A glutamate on an exposed helix sits at the centre of this site on an SCP domain-containing protein from Schistosoma. To one side of it lie charged and polar residues, and to the other a pair of leucines, next to a strand that runs into a proline. The binder is a nanobody of 113 residues.

Target sequence: MSRLDDFREDCFRAHNEKRLLHGVCALRHSLALDKTAQDWAEALLLEDGIKNSPLSSRGEVGESISVRTSTGTHVDMQGHEVVNTWHSDAENYNYENGKGPAGNFTQLVWSSTREVGFGKACGPGKCVVVAHYRPPGNVLGRYLENVFRPKESVKEGVKQPIRNTFALNNGKYFL

Starting nanobody: DVQLVESGGGLVQPGGSLRLSCAASESISDSSLMAWYRQGPGEQRELVAVIGSSGRSKYADSVKGRFTISRDNAKNMVYLLMSNLRPEDTAVYYCNRFLDDPWGQGTQVTVSS

Predicted starting complex, target first:
Amino acid sequence: MSRLDDFREDCFRAHNEKRLLHGVCALRHSLALDKTAQDWAEALLLEDGIKNSPLSSRGEVGESISVRTSTGTHVDMQGHEVVNTWHSDAENYNYENGKGPAGNFTQLVWSSTREVGFGKACGPGKCVVVAHYRPPGNVLGRYLENVFRPKESVKEGVKQPIRNTFALNNGKYFL
Amino acid sequence: DVQLVESGGGLVQPGGSLRLSCAASESISDSSLMAWYRQGPGEQRELVAVIGSSGRSKYADSVKGRFTISRDNAKNMVYLLMSNLRPEDTAVYYCNRFLDDPWGQGTQVTVSS
């Protein structure tokens, strides 16, 4: 099993641990979504900044992105580390009205999402992680029926800076 | 450290073709991006082509449509197929992981009538 396969398994396990905490069904791991996520992670390694993929912009997948930068030569991200960071955005989500800047959290626990895949691309001083989800979450107007409170409150810390973004969907695509 | 050895350069007439090879001393299967660079006489080193593990490739505008980058992870090889060569393609060509150090000796390509 390659280092990338170990990373993907770590991400997958961490996703389903958080989904269990929020009372939603486990995701299935998708090799096809691994490929699309990997392609975008590699594209972002070549670019300055963070932007959503064409697939995500067309509403074909949900998307979460993390970028870590460092002045040192060794920069990486572990799967559970990234997922914990995405989940920690729950602090910014209002369960009563379905609002808040928490799109990586809401996609992570989106009840109707069924599949996930992961990519990671690292070079000197930069590491990019991408997750792709199908059906996409973060559908405007559908948060309250897809995002549920955990069975008990969870607070997690972040030790290194990670920059994140997520895809928004305006209800154009739904499966 | 990964050692990368370039080969396949030479003297070729305009319009000719060459295939450059890059042999890695250890596995490149986990290397996300591999690249070819070149440095012409009195010029700075420039990116020529890059290829990811997913098969995505990108090319400098000056070589688009004429050069093809490929990789064989099982053999730890990266290739650059150069077609329709021009005198402006004369350079030392280097293979590396994207944005990594150090550089090998490279392989000289000379396009001259």

Every gain, loss and neutral result described here is a computational estimate, as is every structure; none is measured. Residues are numbered sequentially along each chain, not by an antibody scheme. Each mutant is made from, and compared with, the best design so far, called the parent.

At the start, the central glutamate, Glu42, hydrogen-bonds with the nanobody's Ser53 in CDR2. Ser54 and Arg56 of the same loop engage target Asp39, while Val50 and Lys58 rest against target Leu46. From CDR1, Leu33 lies across target Glu42, Leu45 and Leu46, and Ser32 touches target Ala121. Leu99 of CDR3 meets target Pro124.

The first mutant, L33Y, is predicted to be damaging. The parent's leucine fits against target Glu42, Leu45 and Leu46, whereas the tyrosine version cannot be placed reliably on the target. A rigid, hydroxyl-bearing ring may be too bulky for this spot, and Leu33 stays.

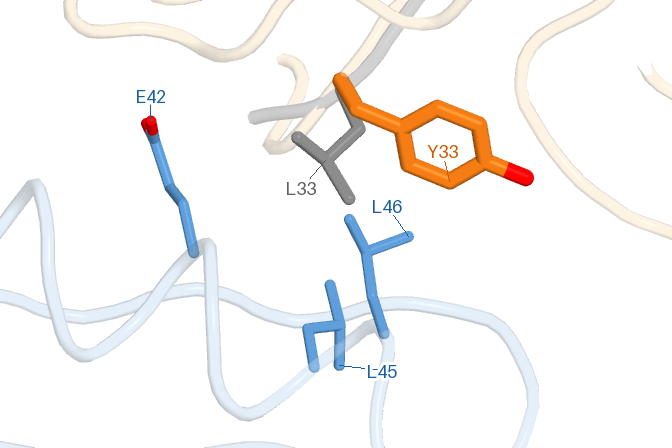
L33Y is overlaid on the parent's pose near target Glu42, Leu45 and Leu46, with the old side chain gray, the new one orange and target residues blue. Only one of the repeated predictions is pictured each time, with dashes for its possible hydrogen bonds; the description keeps to bonds found in a majority of the models.

F98Y, in CDR3, is predicted to be advantageous. Phenylalanine only grazes target Leu45, Leu46 and Pro124, but tyrosine settles against Leu46. No hydrogen bond to the target appears for the added hydroxyl, so the benefit may come from a better-seated ring. This mutant becomes the parent.

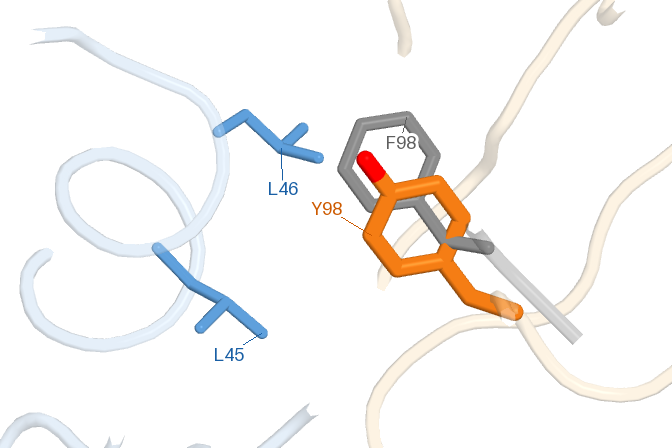
F98Y is shown beside target Leu45 and Leu46.

For G52R+L99S, the predicted effect is damaging. In the parent, Gly52 of CDR2 sits just within reach of target Glu42 and Leu99 leans on target Pro124; the mutant has no dependable binding arrangement. Arginine could crowd a place where glycine needs almost no room, but the two substitutions cannot be judged separately. Neither is kept.

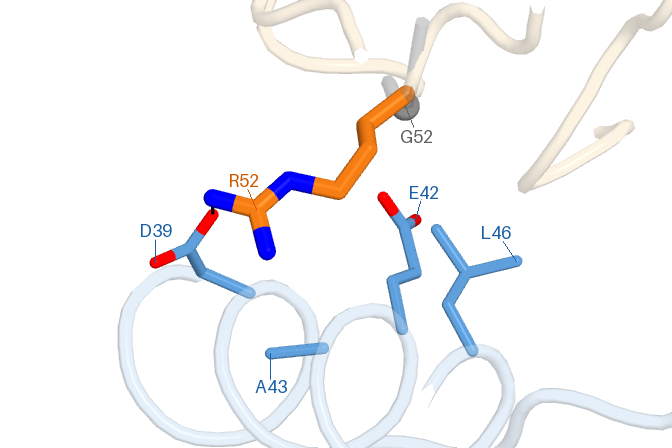
G52R appears with target Asp39, Glu42, Ala43 and Leu46.

S32R, in CDR1, is predicted to be damaging and is set aside. In this parent, Ser32 hydrogen-bonds to target Glu42. Arginine might seem a natural partner for a glutamate, yet no convincing complex emerges. Perhaps its long side chain cannot fit where the short serine does.

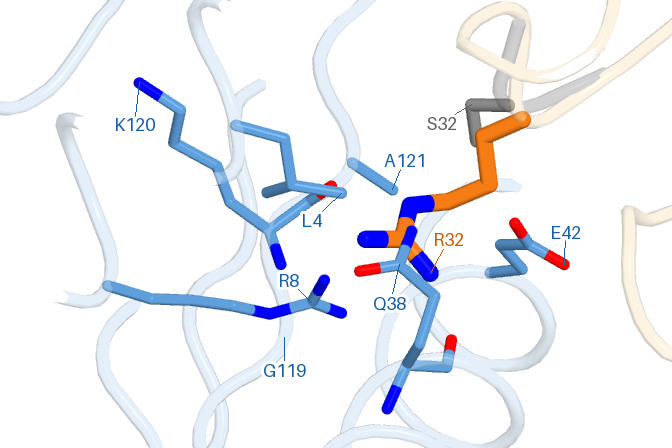
S32R is laid onto the parent's pose among target residues including Arg8, Gln38, Glu42 and Ala121.

The prediction for S54F is strongly advantageous. Serine touches and hydrogen-bonds to target Asp39; phenylalanine gives up that bond and spreads over target Lys35, Gln38 and Asp39. Polar side chains have hydrocarbon stems, and along a helix these can plausibly form a bed for a ring. Meanwhile, the nanobody's Tyr98 shifts from target Leu46 to Leu45, Gly123 and Pro124. Phe54 is carried forward.

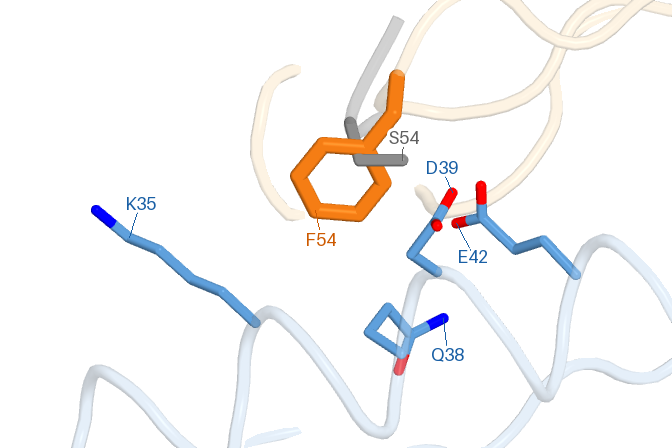
S54F is shown with target Lys35, Gln38, Asp39 and Glu42.

At the same position, F54R is predicted to be severely damaging. The ring that covers target Lys35, Gln38 and Asp39 is gone, and the nanobody's placement becomes uncertain. Although arginine could pair with Asp39, it would also bring positive charge near Lys35. A flat, uncharged face seems to suit this patch better, and Phe54 remains.

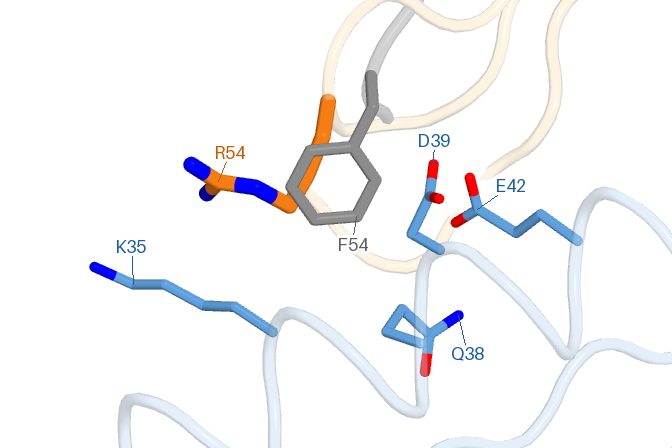
F54R is shown with target Lys35, Gln38, Asp39 and Glu42.

V50T+R56F changes two CDR2 residues and is predicted to be highly damaging. The parent's Val50 contacts target Leu46, while its Arg56 forms a salt bridge with target Asp39 and lies on Ala43. The mutant's contacts cannot be assigned with confidence. Threonine adds polarity beside a leucine and phenylalanine cannot hydrogen-bond to an aspartate, so either could be responsible. The parent stands.

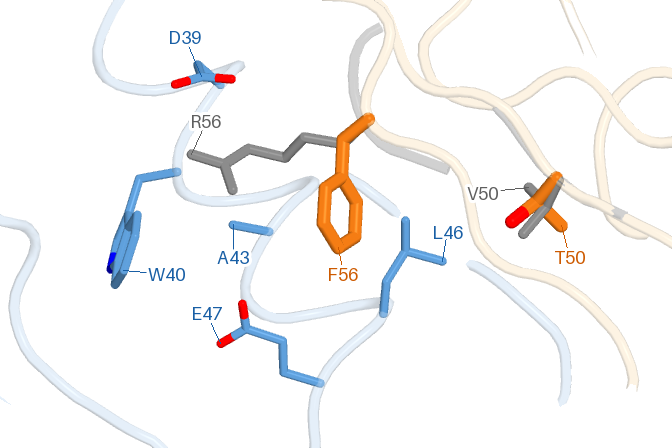
V50T+R56F is overlaid on the parent's pose near target Asp39, Trp40, Ala43, Leu46 and Glu47.

With L33W+R56G, the predicted result is severely damaging, and both are dropped. Tryptophan puts the largest side chain where Leu33 meets target Glu42, Leu45 and Leu46, and glycine removes the side chain that reaches target Asp39 and Ala43. With no trustworthy structure, crowding at one position and a gap at the other are only possible explanations.

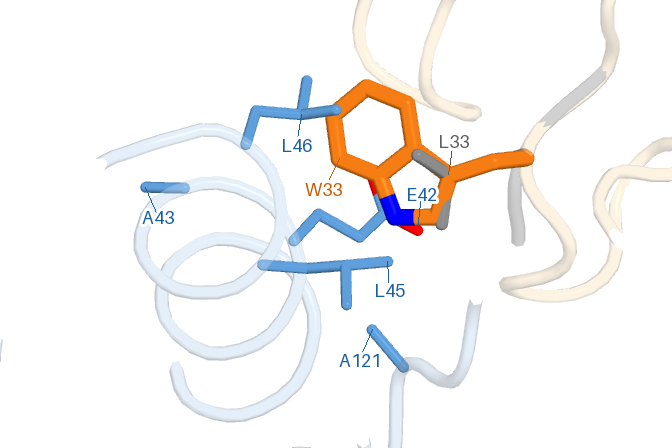
L33W is laid onto the parent's pose beside target Glu42, Ala43, Leu45, Leu46 and Ala121.

L33F+R56E is predicted to be highly damaging too, and yields no settled complex. A ring again replaces the leucine that faces target Leu45 and Leu46. Glutamate puts a negative charge where arginine pairs with target Asp39, making repulsion likely, though its share of the harm is unknown. The parent is unchanged.

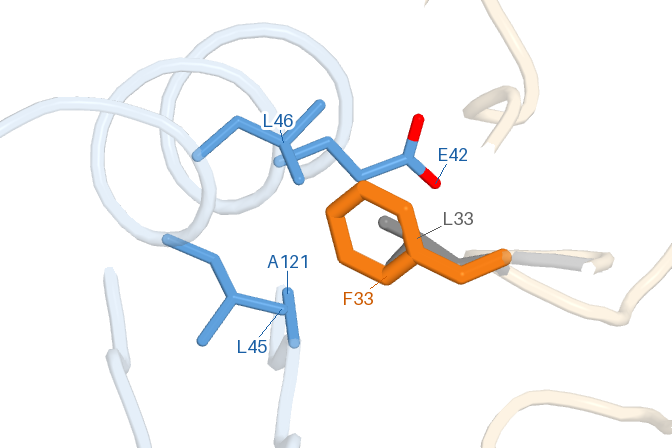
L33F is overlaid on the parent's pose with target Glu42, Leu45, Leu46 and Ala121.

On its own, R56H is predicted to be advantageous. In place of the salt bridge, histidine hydrogen-bonds to both the side chain and the backbone of target Asp39, and it rests on Glu42 as well as Ala43. The nanobody's Lys58 loses a hydrogen bond to the backbone of target Leu46. A compact polar ring apparently offers more here than a long, flexible, charged chain, and His56 joins the parent.

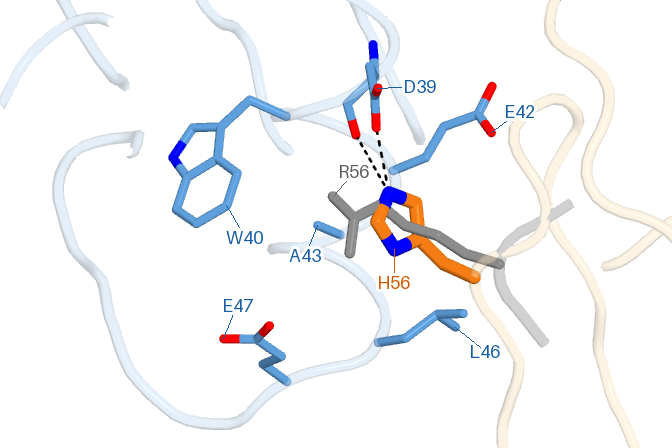
R56H appears among target residues including Asp39, Glu42 and Ala43.

L33I+H56R is predicted to be damaging. Isoleucine keeps leucine's contacts with target Glu42, Leu45 and Leu46. Arginine restores the salt bridge to target Asp39 at the expense of histidine's hydrogen bonds; the nanobody's Lys58 regains its backbone bond, and its Phe54 loses touch with target Glu42. Undoing the previous gain could account for the result, so isoleucine's own effect is unclear. Leu33 and His56 stay.

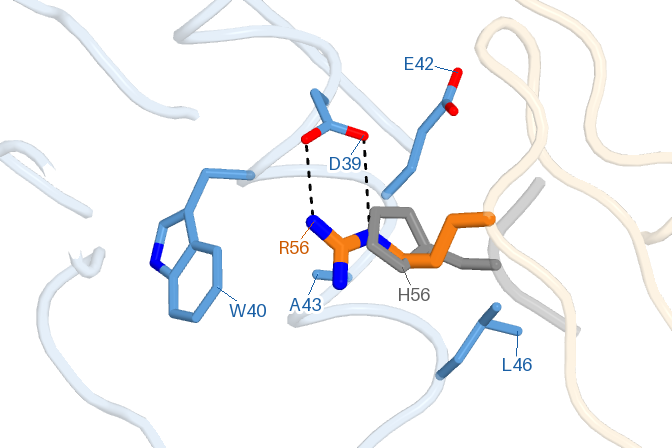
H56R is shown with target Asp39, Trp40, Glu42, Ala43 and Leu46.

The pair D30Q+Y98S is predicted to be severely damaging and is discarded. Asp30 of CDR1 merely brushes target Ser2 and Leu4, whereas Tyr98 covers target Leu45, Gly123 and Pro124. The mutant cannot be positioned with any certainty. Loss of the ring is the likelier cause, since serine cannot span that surface, but neither substitution is tried alone.

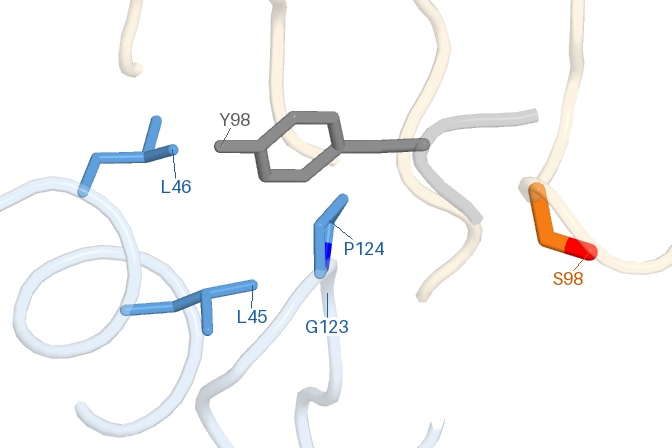
Y98S is laid onto the parent's pose beside target Leu45, Leu46, Gly123 and Pro124.

S57T+L99G is predicted to be advantageous, and both substitutions pass into the parent. Residue 57 of CDR2 only skims target Leu46, whether serine or threonine. Leu99 lies against target Gly123 in the parent, while glycine scarcely reaches Pro124. The nanobody's Lys58 gains packing against target Leu46, but the contacts do not clearly explain the improvement.

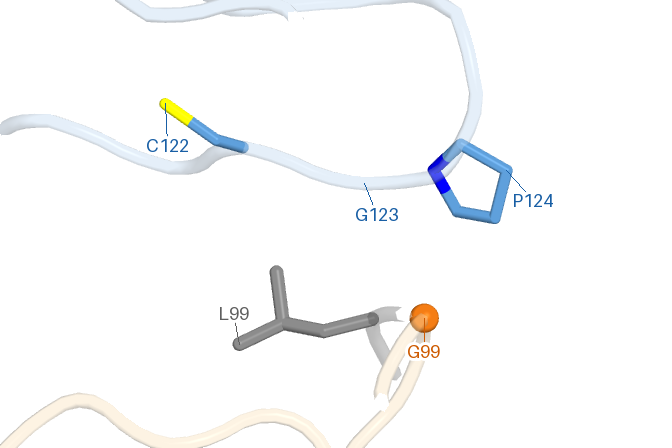
L99G is shown near target Cys122, Gly123 and Pro124.

L33M+D100R is predicted to be tolerated, with an essentially neutral effect. Methionine covers target Glu42, Leu45 and Leu46 as leucine does. In CDR3, Asp100 has no lasting target contact, and arginine brings a like charge near target Arg3. Elsewhere, the nanobody's Phe54 gains a backbone hydrogen bond to target Glu42, and its Tyr98 reaches target Leu46. These effects may offset one another, and the parent is retained.

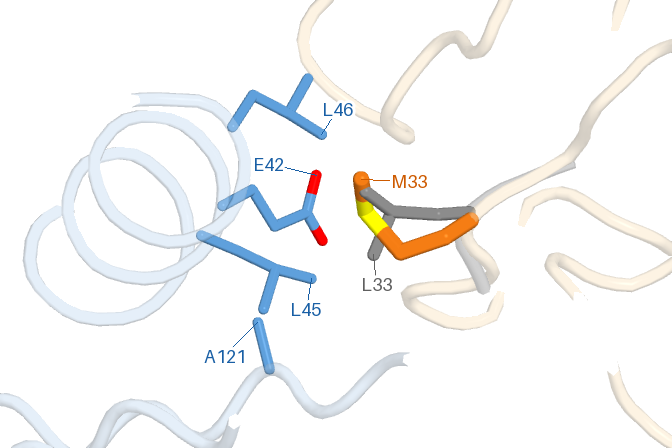
L33M appears with target Glu42, Leu45, Leu46 and Ala121.

I28L+L33M, both in CDR1, is predicted to be tolerated, about level with the parent. Neither isoleucine nor leucine at position 28 consistently meets the target, and methionine again preserves the contacts with target Glu42, Leu45 and Leu46. A flexible nonpolar chain seems able to stand in for leucine, but neither substitution is adopted.

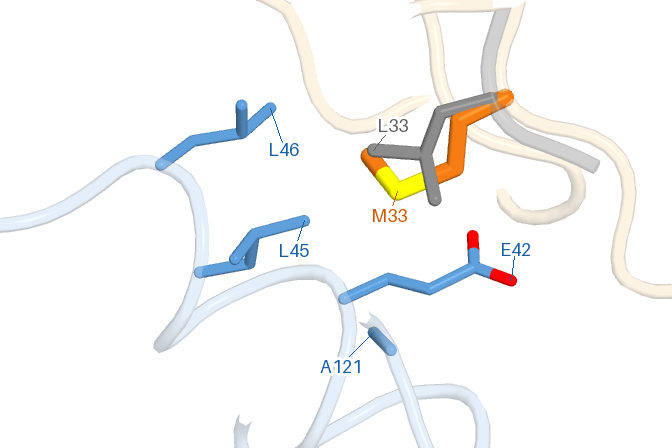
L33M is shown beside target Glu42, Leu45, Leu46 and Ala121.

For S53H, the predicted effect is damaging. Serine hydrogen-bonds to target Glu42 through both backbone and side chain, and histidine keeps only the backbone bond. The nanobody's Phe54 gains a backbone bond to Glu42, but its Leu33 loses contact with that residue. The small hydroxyl probably fits the carboxylate in a way the larger ring cannot, so Ser53 stays.

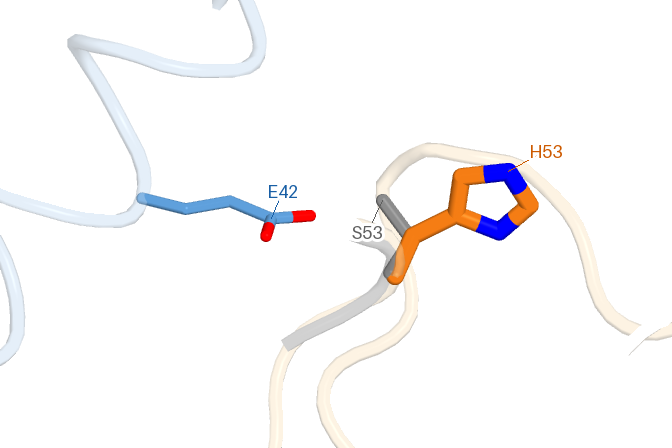
S53H is shown with target Glu42.

The best design overall carries S54F+R56H+S57T+F98Y+L99G. Together these are predicted to be strongly advantageous relative to the start, and the interface is modelled with confidence.

Final nanobody: DVQLVESGGGLVQPGGSLRLSCAASESISDSSLMAWYRQGPGEQRELVAVIGSFGHTKYADSVKGRFTISRDNAKNMVYLLMSNLRPEDTAVYYCNRYGDDPWGQGTQVTVSS

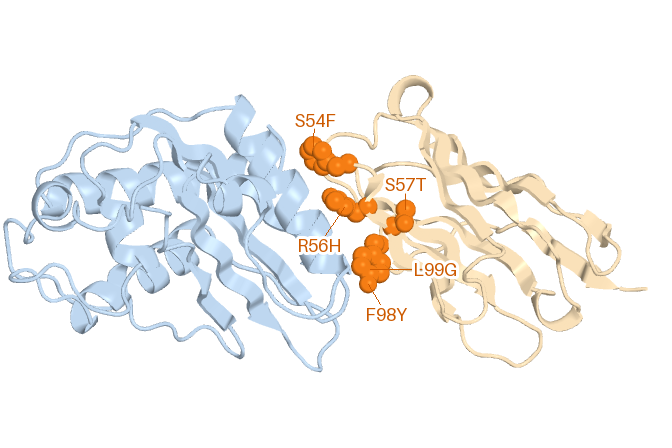
The whole final complex shows the target in pale blue and the nanobody in pale orange, with side chains that differ from the start as orange spheres.

The predictions favor a binder that surrounds the target helix's acidic residues with close hydrogen bonds and covers the neighbouring surface with rings and nonpolar chains. In CDR2, that means a small hydroxyl at 53 for target Glu42, an aromatic ring at 54 over target Lys35, Gln38, Asp39 and Glu42, and histidine in preference to arginine at 56 for target Asp39. Target Leu45 and Leu46 suit leucine or methionine at binder position 33, with the binder's Val50 and Lys58 also covering Leu46. Tyrosine at binder position 98 bridges target Leu45, Gly123 and Pro124, while position 99 can do without a side chain, at least alongside Thr57.

On the binder, the predictions disfavor arginine at 32 or 54, histidine at 53 and tyrosine at 33. With less certainty, because the evidence comes from paired substitutions, they also argue against other rings at 33, serine at 98, and phenylalanine, glycine or glutamate at 56. Despite the acids at its centre, this site appears to reward close fit more than added positive charge.